Designing a nanobody against the McjB C-terminal domain

A surface that mixes exposed hydrocarbon with charged groups poses a chemical problem: a binder must cover the greasy parts without burying charges that have no partner. Our target, a microcin J25-processing protein McjB C-terminal domain-containing protein from Gammaproteobacteria, offers such a site, with a largely hydrophobic loop beside a polar helix.

Target sequence: MINLHEEAAWVRSKIESVVDKGWFYFGSDFPINACKHASMLFCYHLAQKGYSKPIYLVFGISKKRGGEVGHWWVESEGILVDITADQFNLIEDSELSYKIKTRRLYLPVYCVPTLNAPHHKVFELVPKELWAWNEDDVSEIYLDELSIFYSRLL

Starting nanobody: EVQLVESGGGLVQPGRSLTLSCAASGFTFNYYIMGWYRQAPGKQRELVAAILRSITEYADSVKGRFTISRDNAKNSIYLQMNSLRPEDTALYYCAINPASGGGIGSEDAADYWGQGTQVTVSS

Predicted complex (target, then binder):
Amino acid sequence: MINLHEEAAWVRSKIESVVDKGWFYFGSDFPINACKHASMLFCYHLAQKGYSKPIYLVFGISKKRGGEVGHWWVESEGILVDITADQFNLIEDSELSYKIKTRRLYLPVYCVPTLNAPHHKVFELVPKELWAWNEDDVSEIYLDELSIFYSRLL
Amino acid sequence: EVQLVESGGGLVQPGRSLTLSCAASGFTFNYYIMGWYRQAPGKQRELVAAILRSITEYADSVKGRFTISRDNAKNSIYLQMNSLRPEDTALYYCAINPASGGGIGSEDAADYWGQGTQVTVSS
């Protein structure tokens, strides 16, 4: 039985252990601006572990004056998994929406039922449908880079 | 099992200081938010200070007067309360908040609560 929380914590911890090397898209400013890549890595990790349930890559936006803030995370079986939400504890207030700022602090690792996370109060989903993760939808170049990075974590 | 033990409350005069302590045990993850909540008589519970690693947040009513800190080796957090006012009178709780609905002022986000320690600021 695969424990989503344990796997999320493992992936997060492994990224943190190599941020000084600047591999893939994870540098010393991690978790800032890493949400899509971390979500993709987590989906890939679950697939490598033989996780058999649908995995959804989720994107939401939070509107602010003159723009919007986007964020990526993962959902599976009604569970929200996010290993970079704590970037919003670090990003300057001027770059954040009011909804994001007022819900600090954010956890480094979320693995909770979707309604128990702040995400539904902060972000509106884009697109409005959940899309199942599928490796075939990932560019070959990106997937090659991701798989090389992943092998270094093992 | 998670256990939270608060200490340091008491009766003090306005303008004085207190330090609250909370020792935590029974969890193995350092990714939790820890915080201090308070509940005054007849009021709803409110988050007044929170800390995750080195990042802190404070309620407007305590900014500049209260300081939250963490000692990772002792798995403990502290609340230094300076320039205490009668309106700071409350039962103060240490809590672990995994941020499921979080944010400063939240009443419903904590997963675990201590028993609380009473702070009374009175002449």

All structures and binding effects here come from computation rather than measurement. Numbering runs sequentially along each chain, without an antibody scheme.

The starting nanobody, our first lead, uses all three binding loops. In CDR1, Phe29 and Tyr31 meet the target's helix, while Ile33 covers its Leu105 and Leu107. In CDR2, Arg53 and Glu57 pair with target Glu16 and Arg104, respectively. CDR3 contributes backbone hydrogen bonds. Each design edits the current lead and is compared with it.

1. Tyr31Gln+Ile55Val: a far worse predicted binder. In the lead, Tyr31 lies against target Arg12, Pro108 and Val109 and hydrogen-bonds to Glu16, while Ile55 touches target Leu90. Both replacements offer less nonpolar surface, which may explain why no reliable binding geometry emerges.

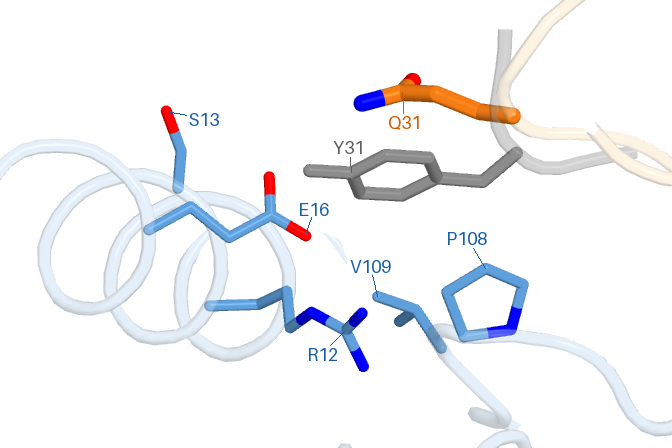
Tyr31Gln overlaid on the earlier pose near target Arg12, Glu16 and Pro108, with the old side chain gray, the new orange and target residues blue. In every panel, a dashed line is a polar contact in that particular model; the discussion ignores those that don't recur across predictions.

2. Gly101Pro+Gly102Ala probably makes a much worse binder, by prediction. These CDR3 glycines only graze target Asn116, Lys121 and Arg103, yet the variant cannot be placed with confidence. Restricting the loop's backbone is a possible cause.

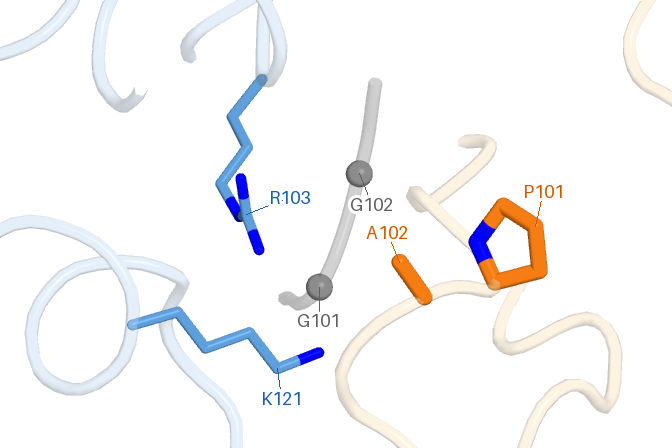
Gly101Pro+Gly102Ala overlaid on the earlier pose near target Arg103 and Lys121.

3. For Arg53Tyr+Gly102Asn, the predicted outcome is a large loss of affinity. Tyrosine cannot reproduce the salt bridge from Arg53 to target Glu16, although the second edit and an uncertain pose leave the cause open.

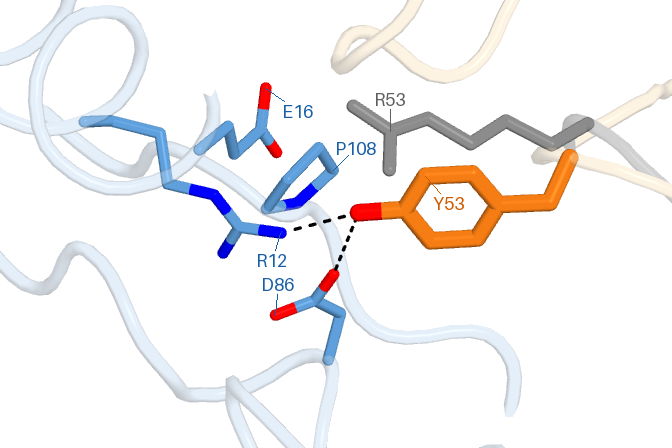
Arg53Tyr near target Arg12, Glu16, Asp86 and Pro108.

4. The Ala99Ser+Gly103Asp form is predicted to perform worse than the current lead. Beforehand, Ala99 has a backbone hydrogen bond with target Tyr110, and Gly103 skims the target's loop. The new contacts are too uncertain to explain the decline.

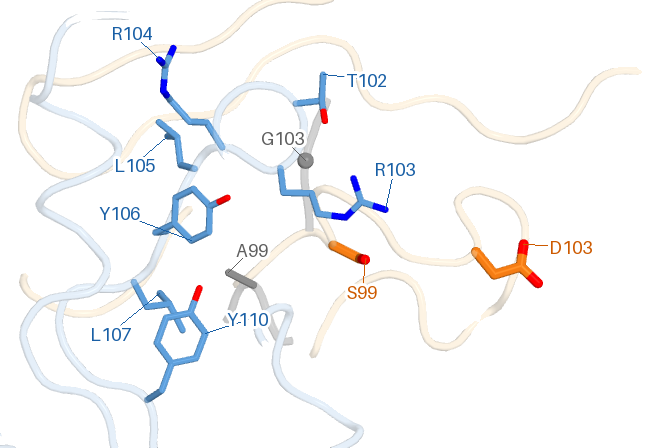
Ala99Ser+Gly103Asp overlaid on the earlier pose near target Arg103, Arg104 and Tyr110.

5. Pro98Glu+Ser100Leu: a much weaker binder in the model. Pro98 has no lasting contact and Ser100 only brushes the target, so the failure to find a dependable pose may reflect a change in CDR3 shape.

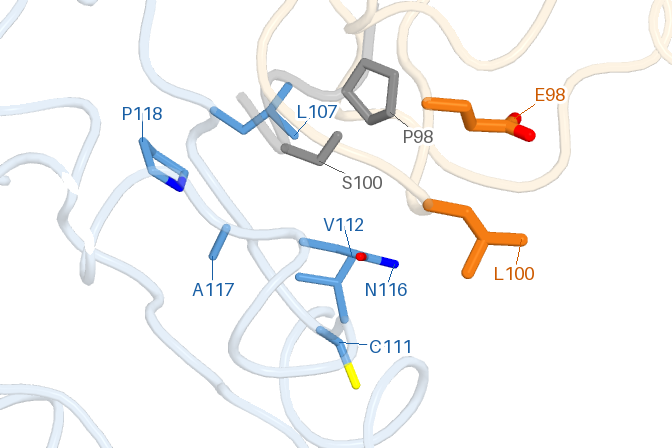
Pro98Glu+Ser100Leu overlaid on the earlier pose near target Leu107, Asn116 and Pro118.

6. Tyr31Asn+Gly102Glu is expected to bind far less well. Its placement is unresolved, but short, polar asparagine is unlikely to span the target's helix and loop as tyrosine does. This echoes design 1, again with a second edit confounding it.

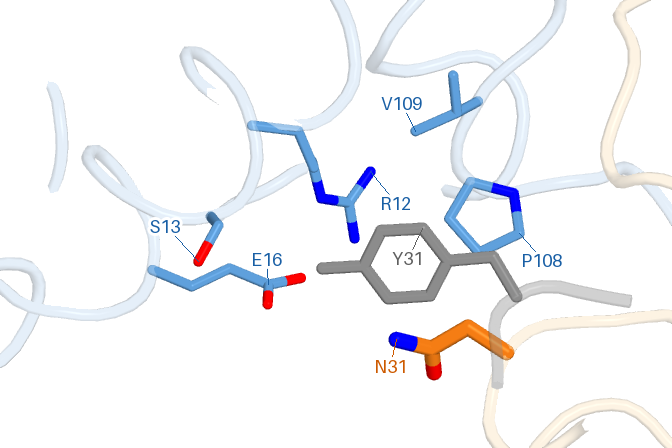
Tyr31Asn overlaid on the earlier pose near target Arg12, Glu16 and Val109.

7. For Asn97Val+Pro98Ile+Gly102Lys, the prediction is a gain of affinity. The new side chains do little directly: Val97 has no steady partner, Ile98 grazes target Leu107, and Lys102 grazes target Thr102 and Arg103. Elsewhere, binder Ile104 settles onto target Arg104 and Leu105, and Asn30 onto target His5, while Tyr31 and Glu57 lose some packing. The benefit may therefore come from rearranging CDR3. This becomes the current lead.

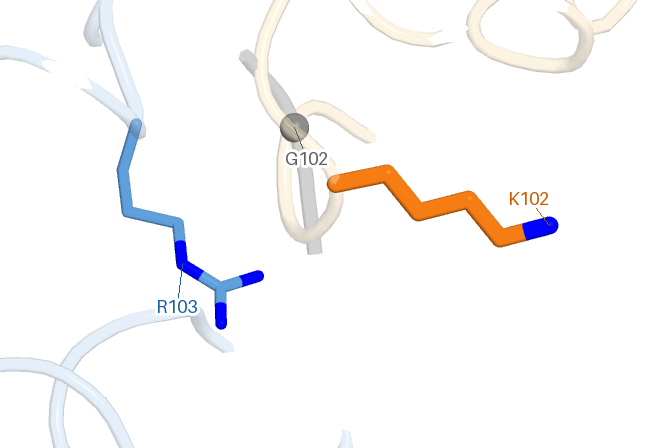
Gly102Lys near target Arg103.

8. The Ile98Asp+Lys102Trp form performs far worse than the current lead in the model, with no trustworthy pose. Aspartate puts a charge where isoleucine brushes the target's hydrophobic Leu107, and tryptophan adds bulk near its Arg103. Either could be responsible.

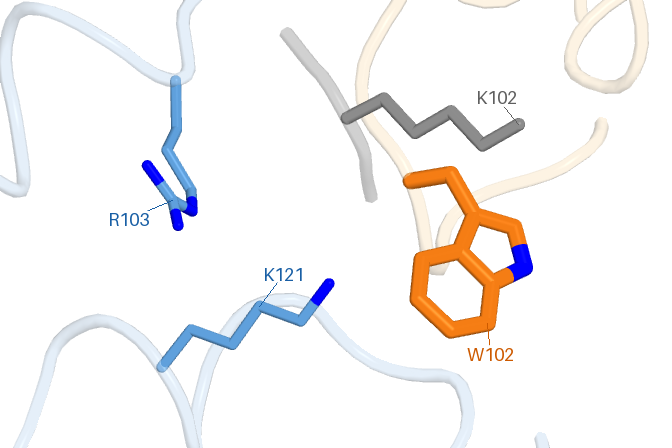
Lys102Trp near target Arg103 and Lys121.

9. Asn30Ser+Ile33Leu+Gly101Val: a worse predicted binder. Val101 gains packing against target Asn116, Ala117 and Lys121. However, Ser30 lets go of target His5, Leu33 of target Leu107, and the unedited Ile55 of target Leu90. The added contacts apparently do not repay those losses.

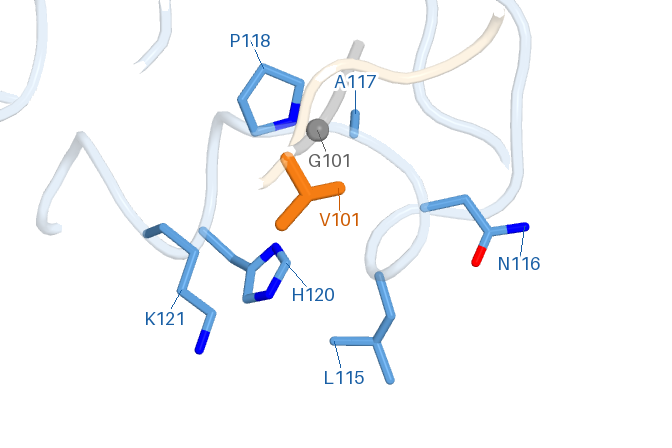
Gly101Val near target Asn116, Ala117 and Lys121.

10. Ala99Gln+Gly103Asp probably makes a better binder, as computed. Gln99 reaches target His5 and hydrogen-bonds to it, where the lead's alanine has no steady contact. Asp103 turns glycine's glancing touch into a salt bridge with target Arg103. Binder Phe29 and Tyr31 also gain helix contacts, though Asn30 loses its own and CDR3 gives up backbone hydrogen bonds. Gly103Asp also appears in design 4, so accompanying residues evidently matter. Both edits are carried forward.

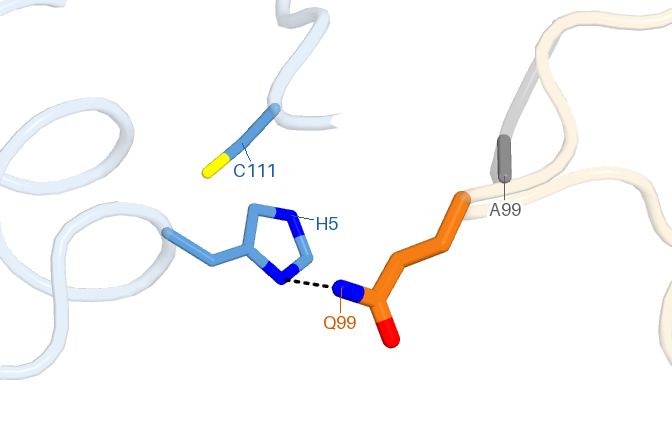
Ala99Gln near target His5 and Cys111, with the old binder overlaid on the new pose.

11. For Tyr32His+Arg53Lys, predicted affinity is essentially unchanged. Lysine keeps the salt bridge to target Glu16, suggesting that either positive side chain serves, and His32 gives up only a faint contact with target Leu107. The current lead stays.

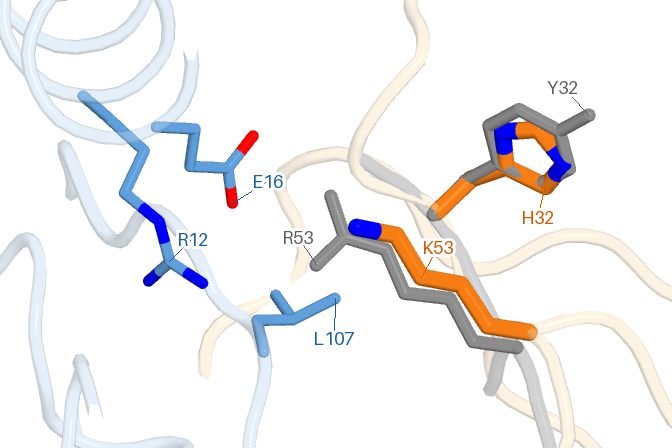
Tyr32His+Arg53Lys near target Arg12, Glu16 and Leu107.

12. The Ile33Met+Ser100Pro+Asp103Gly form is predicted to fall far below the current lead. It alters the side chain covering target Leu105 and Leu107, stiffens CDR3 and removes the charge paired with target Arg103. No reliable pose remains, and these effects cannot be separated.

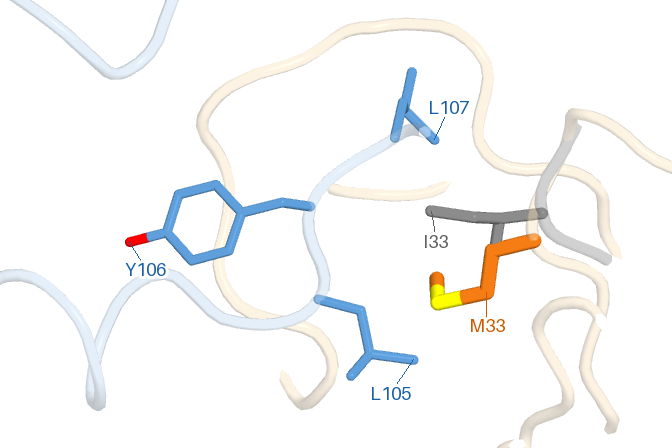
Ile33Met near target Leu105, Tyr106 and Leu107.

13. Tyr31Gln+Gly101Leu: a far worse binder by computation. Tyr31 fits between the target's helix and loop, hydrogen-bonding to Glu16 and the Ser13 backbone, whereas Gln31 holds only target Val109. Leu101 gains packing against target Asn116, but the binder shifts and its grip on target His5 loosens. Every design lacking Tyr31 fares badly, which points to the ring as an anchor.

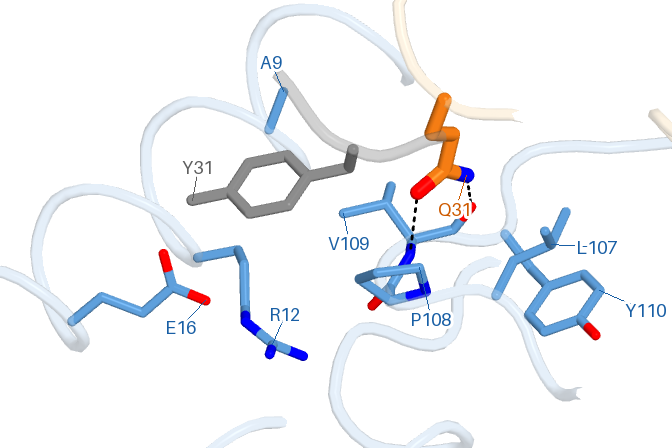
Tyr31Gln near target Ala9, Arg12, Glu16 and Val109.

14. Phe29Leu+Gly101Pro+Ile104Val is expected to be a much poorer binder. Leu29 loses the ring's contacts with target His5 and Ala9, and the shorter Val104 scarcely reaches target Arg104 and Leu105. Pro101 now rests on target Asn116, apparently without compensating.

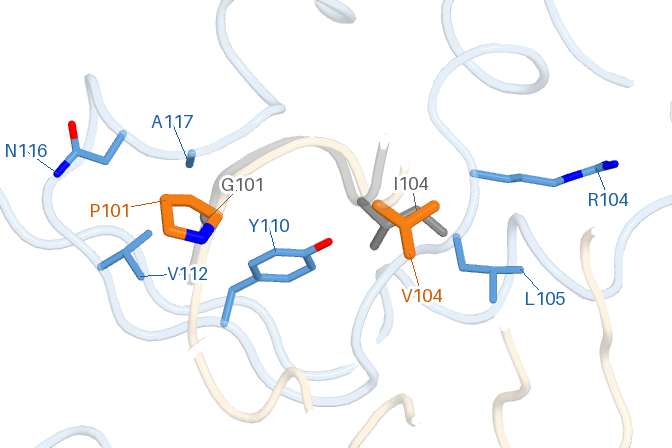
Gly101Pro+Ile104Val near target Arg104, Leu105 and Asn116.

15. For Arg53Ser+Val97Ile, the computed result is a steep loss of affinity. Ile97 contacts target Leu107 as valine does, but serine abandons the salt bridge to target Glu16. The missing charge is the likelier cause, consistent with designs 3 and 11.

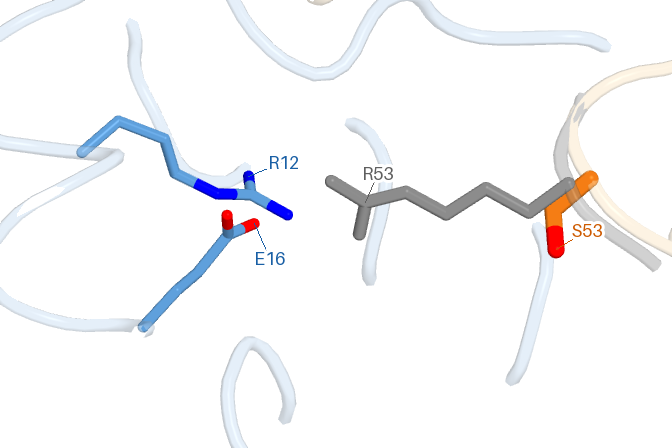
Arg53Ser near target Arg12 and Glu16.

16. The Leu52Met+Asp103Gln form is modelled as far inferior to the current lead, and its placement is uncertain. Flexible methionine may fit target Pro108 less snugly than leucine, and neutral glutamine cannot keep the salt bridge to target Arg103.

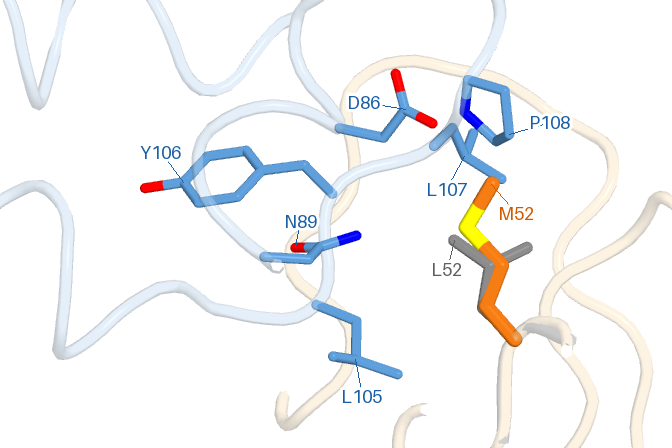
Leu52Met overlaid on the earlier pose near target Asn89, Leu107 and Pro108.

17. Phe29Thr+Gln99Tyr: about the same predicted binding. Thr29 loses contact with target His5 and Ala9, while Tyr99 lies against that histidine without glutamine's hydrogen bond. The new ring may offset these losses, or they may cost little. Neither edit is kept.

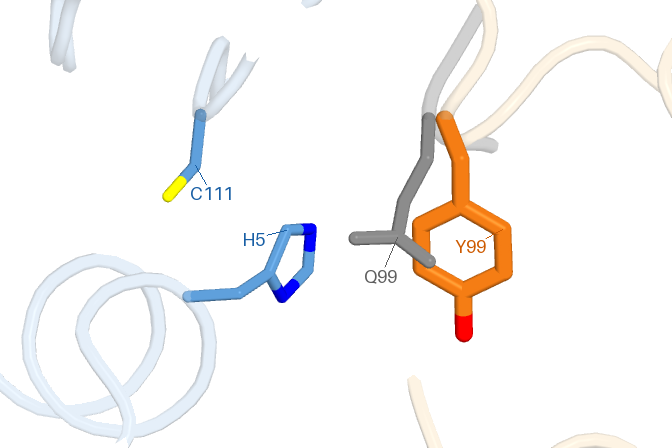
Gln99Tyr near target His5 and Cys111.

18. Glu57Met+Val97Ile probably makes a better binder, according to the model. In the lead, Glu57 touches target Leu105 but no longer forms a salt bridge. Methionine covers both Leu105 and the neighbouring Arg104, plausibly avoiding the cost of burying an unpaired charge. Ile97 keeps the contact with target Leu107, while binder Ile104 loses its packing. Neither edit is tested alone, and both are kept.

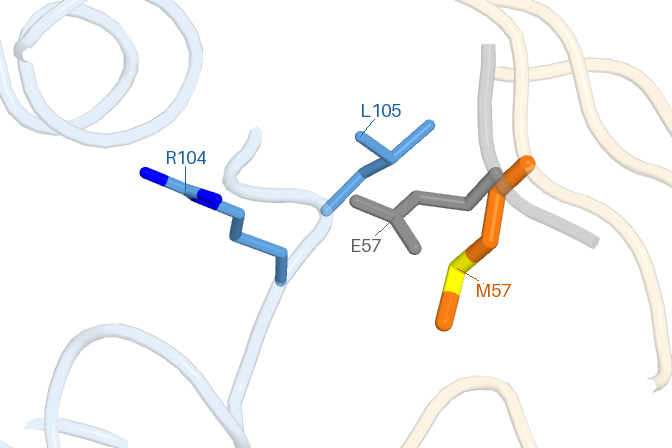
Glu57Met near target Arg104 and Leu105.

Design 18 is the best overall, with a confidently modelled interface and far better predicted binding than the start. It carries Glu57Met+Asn97Ile+Pro98Ile+Ala99Gln+Gly102Lys+Gly103Asp.

Final nanobody: EVQLVESGGGLVQPGRSLTLSCAASGFTFNYYIMGWYRQAPGKQRELVAAILRSITMYADSVKGRFTISRDNAKNSIYLQMNSLRPEDTALYYCAIIIQSGKDIGSEDAADYWGQGTQVTVSS

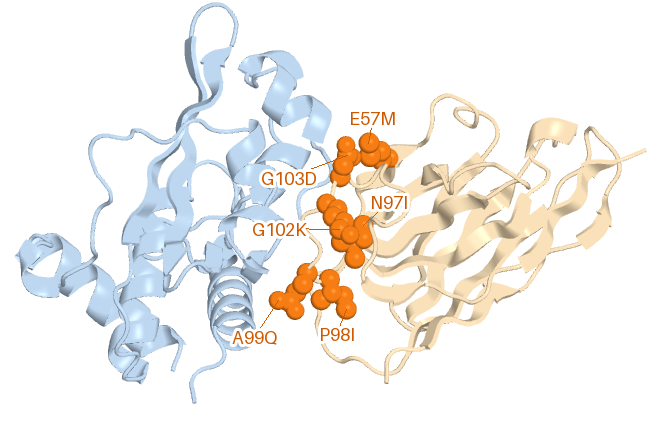
The final complex, with the target pale blue, the binder pale orange and side chains that differ from the start as orange spheres.

What does this target want? Because edits always come in groups, each positional preference is an inference. The predictions favor tyrosine at binder position 31, spanning the target's helix and loop, and a positive side chain at 53 for target Glu16. They favor hydrophobic cover over target Leu105, Leu107 and Pro108, supplied by binder Ile33, Leu52, Met57 and Ile97, with Ile55 on target Leu90. Position 99 suits a side chain that reaches target His5, such as glutamine or tyrosine. Aspartate at 103 also seems worth keeping, although its salt bridge is not among the final model's main contacts.

The predictions disfavor small polar replacements for binder Tyr31, neutral residues at 53, acids at 98 and replacement of Gly101, even when a larger side chain there gains contacts of its own.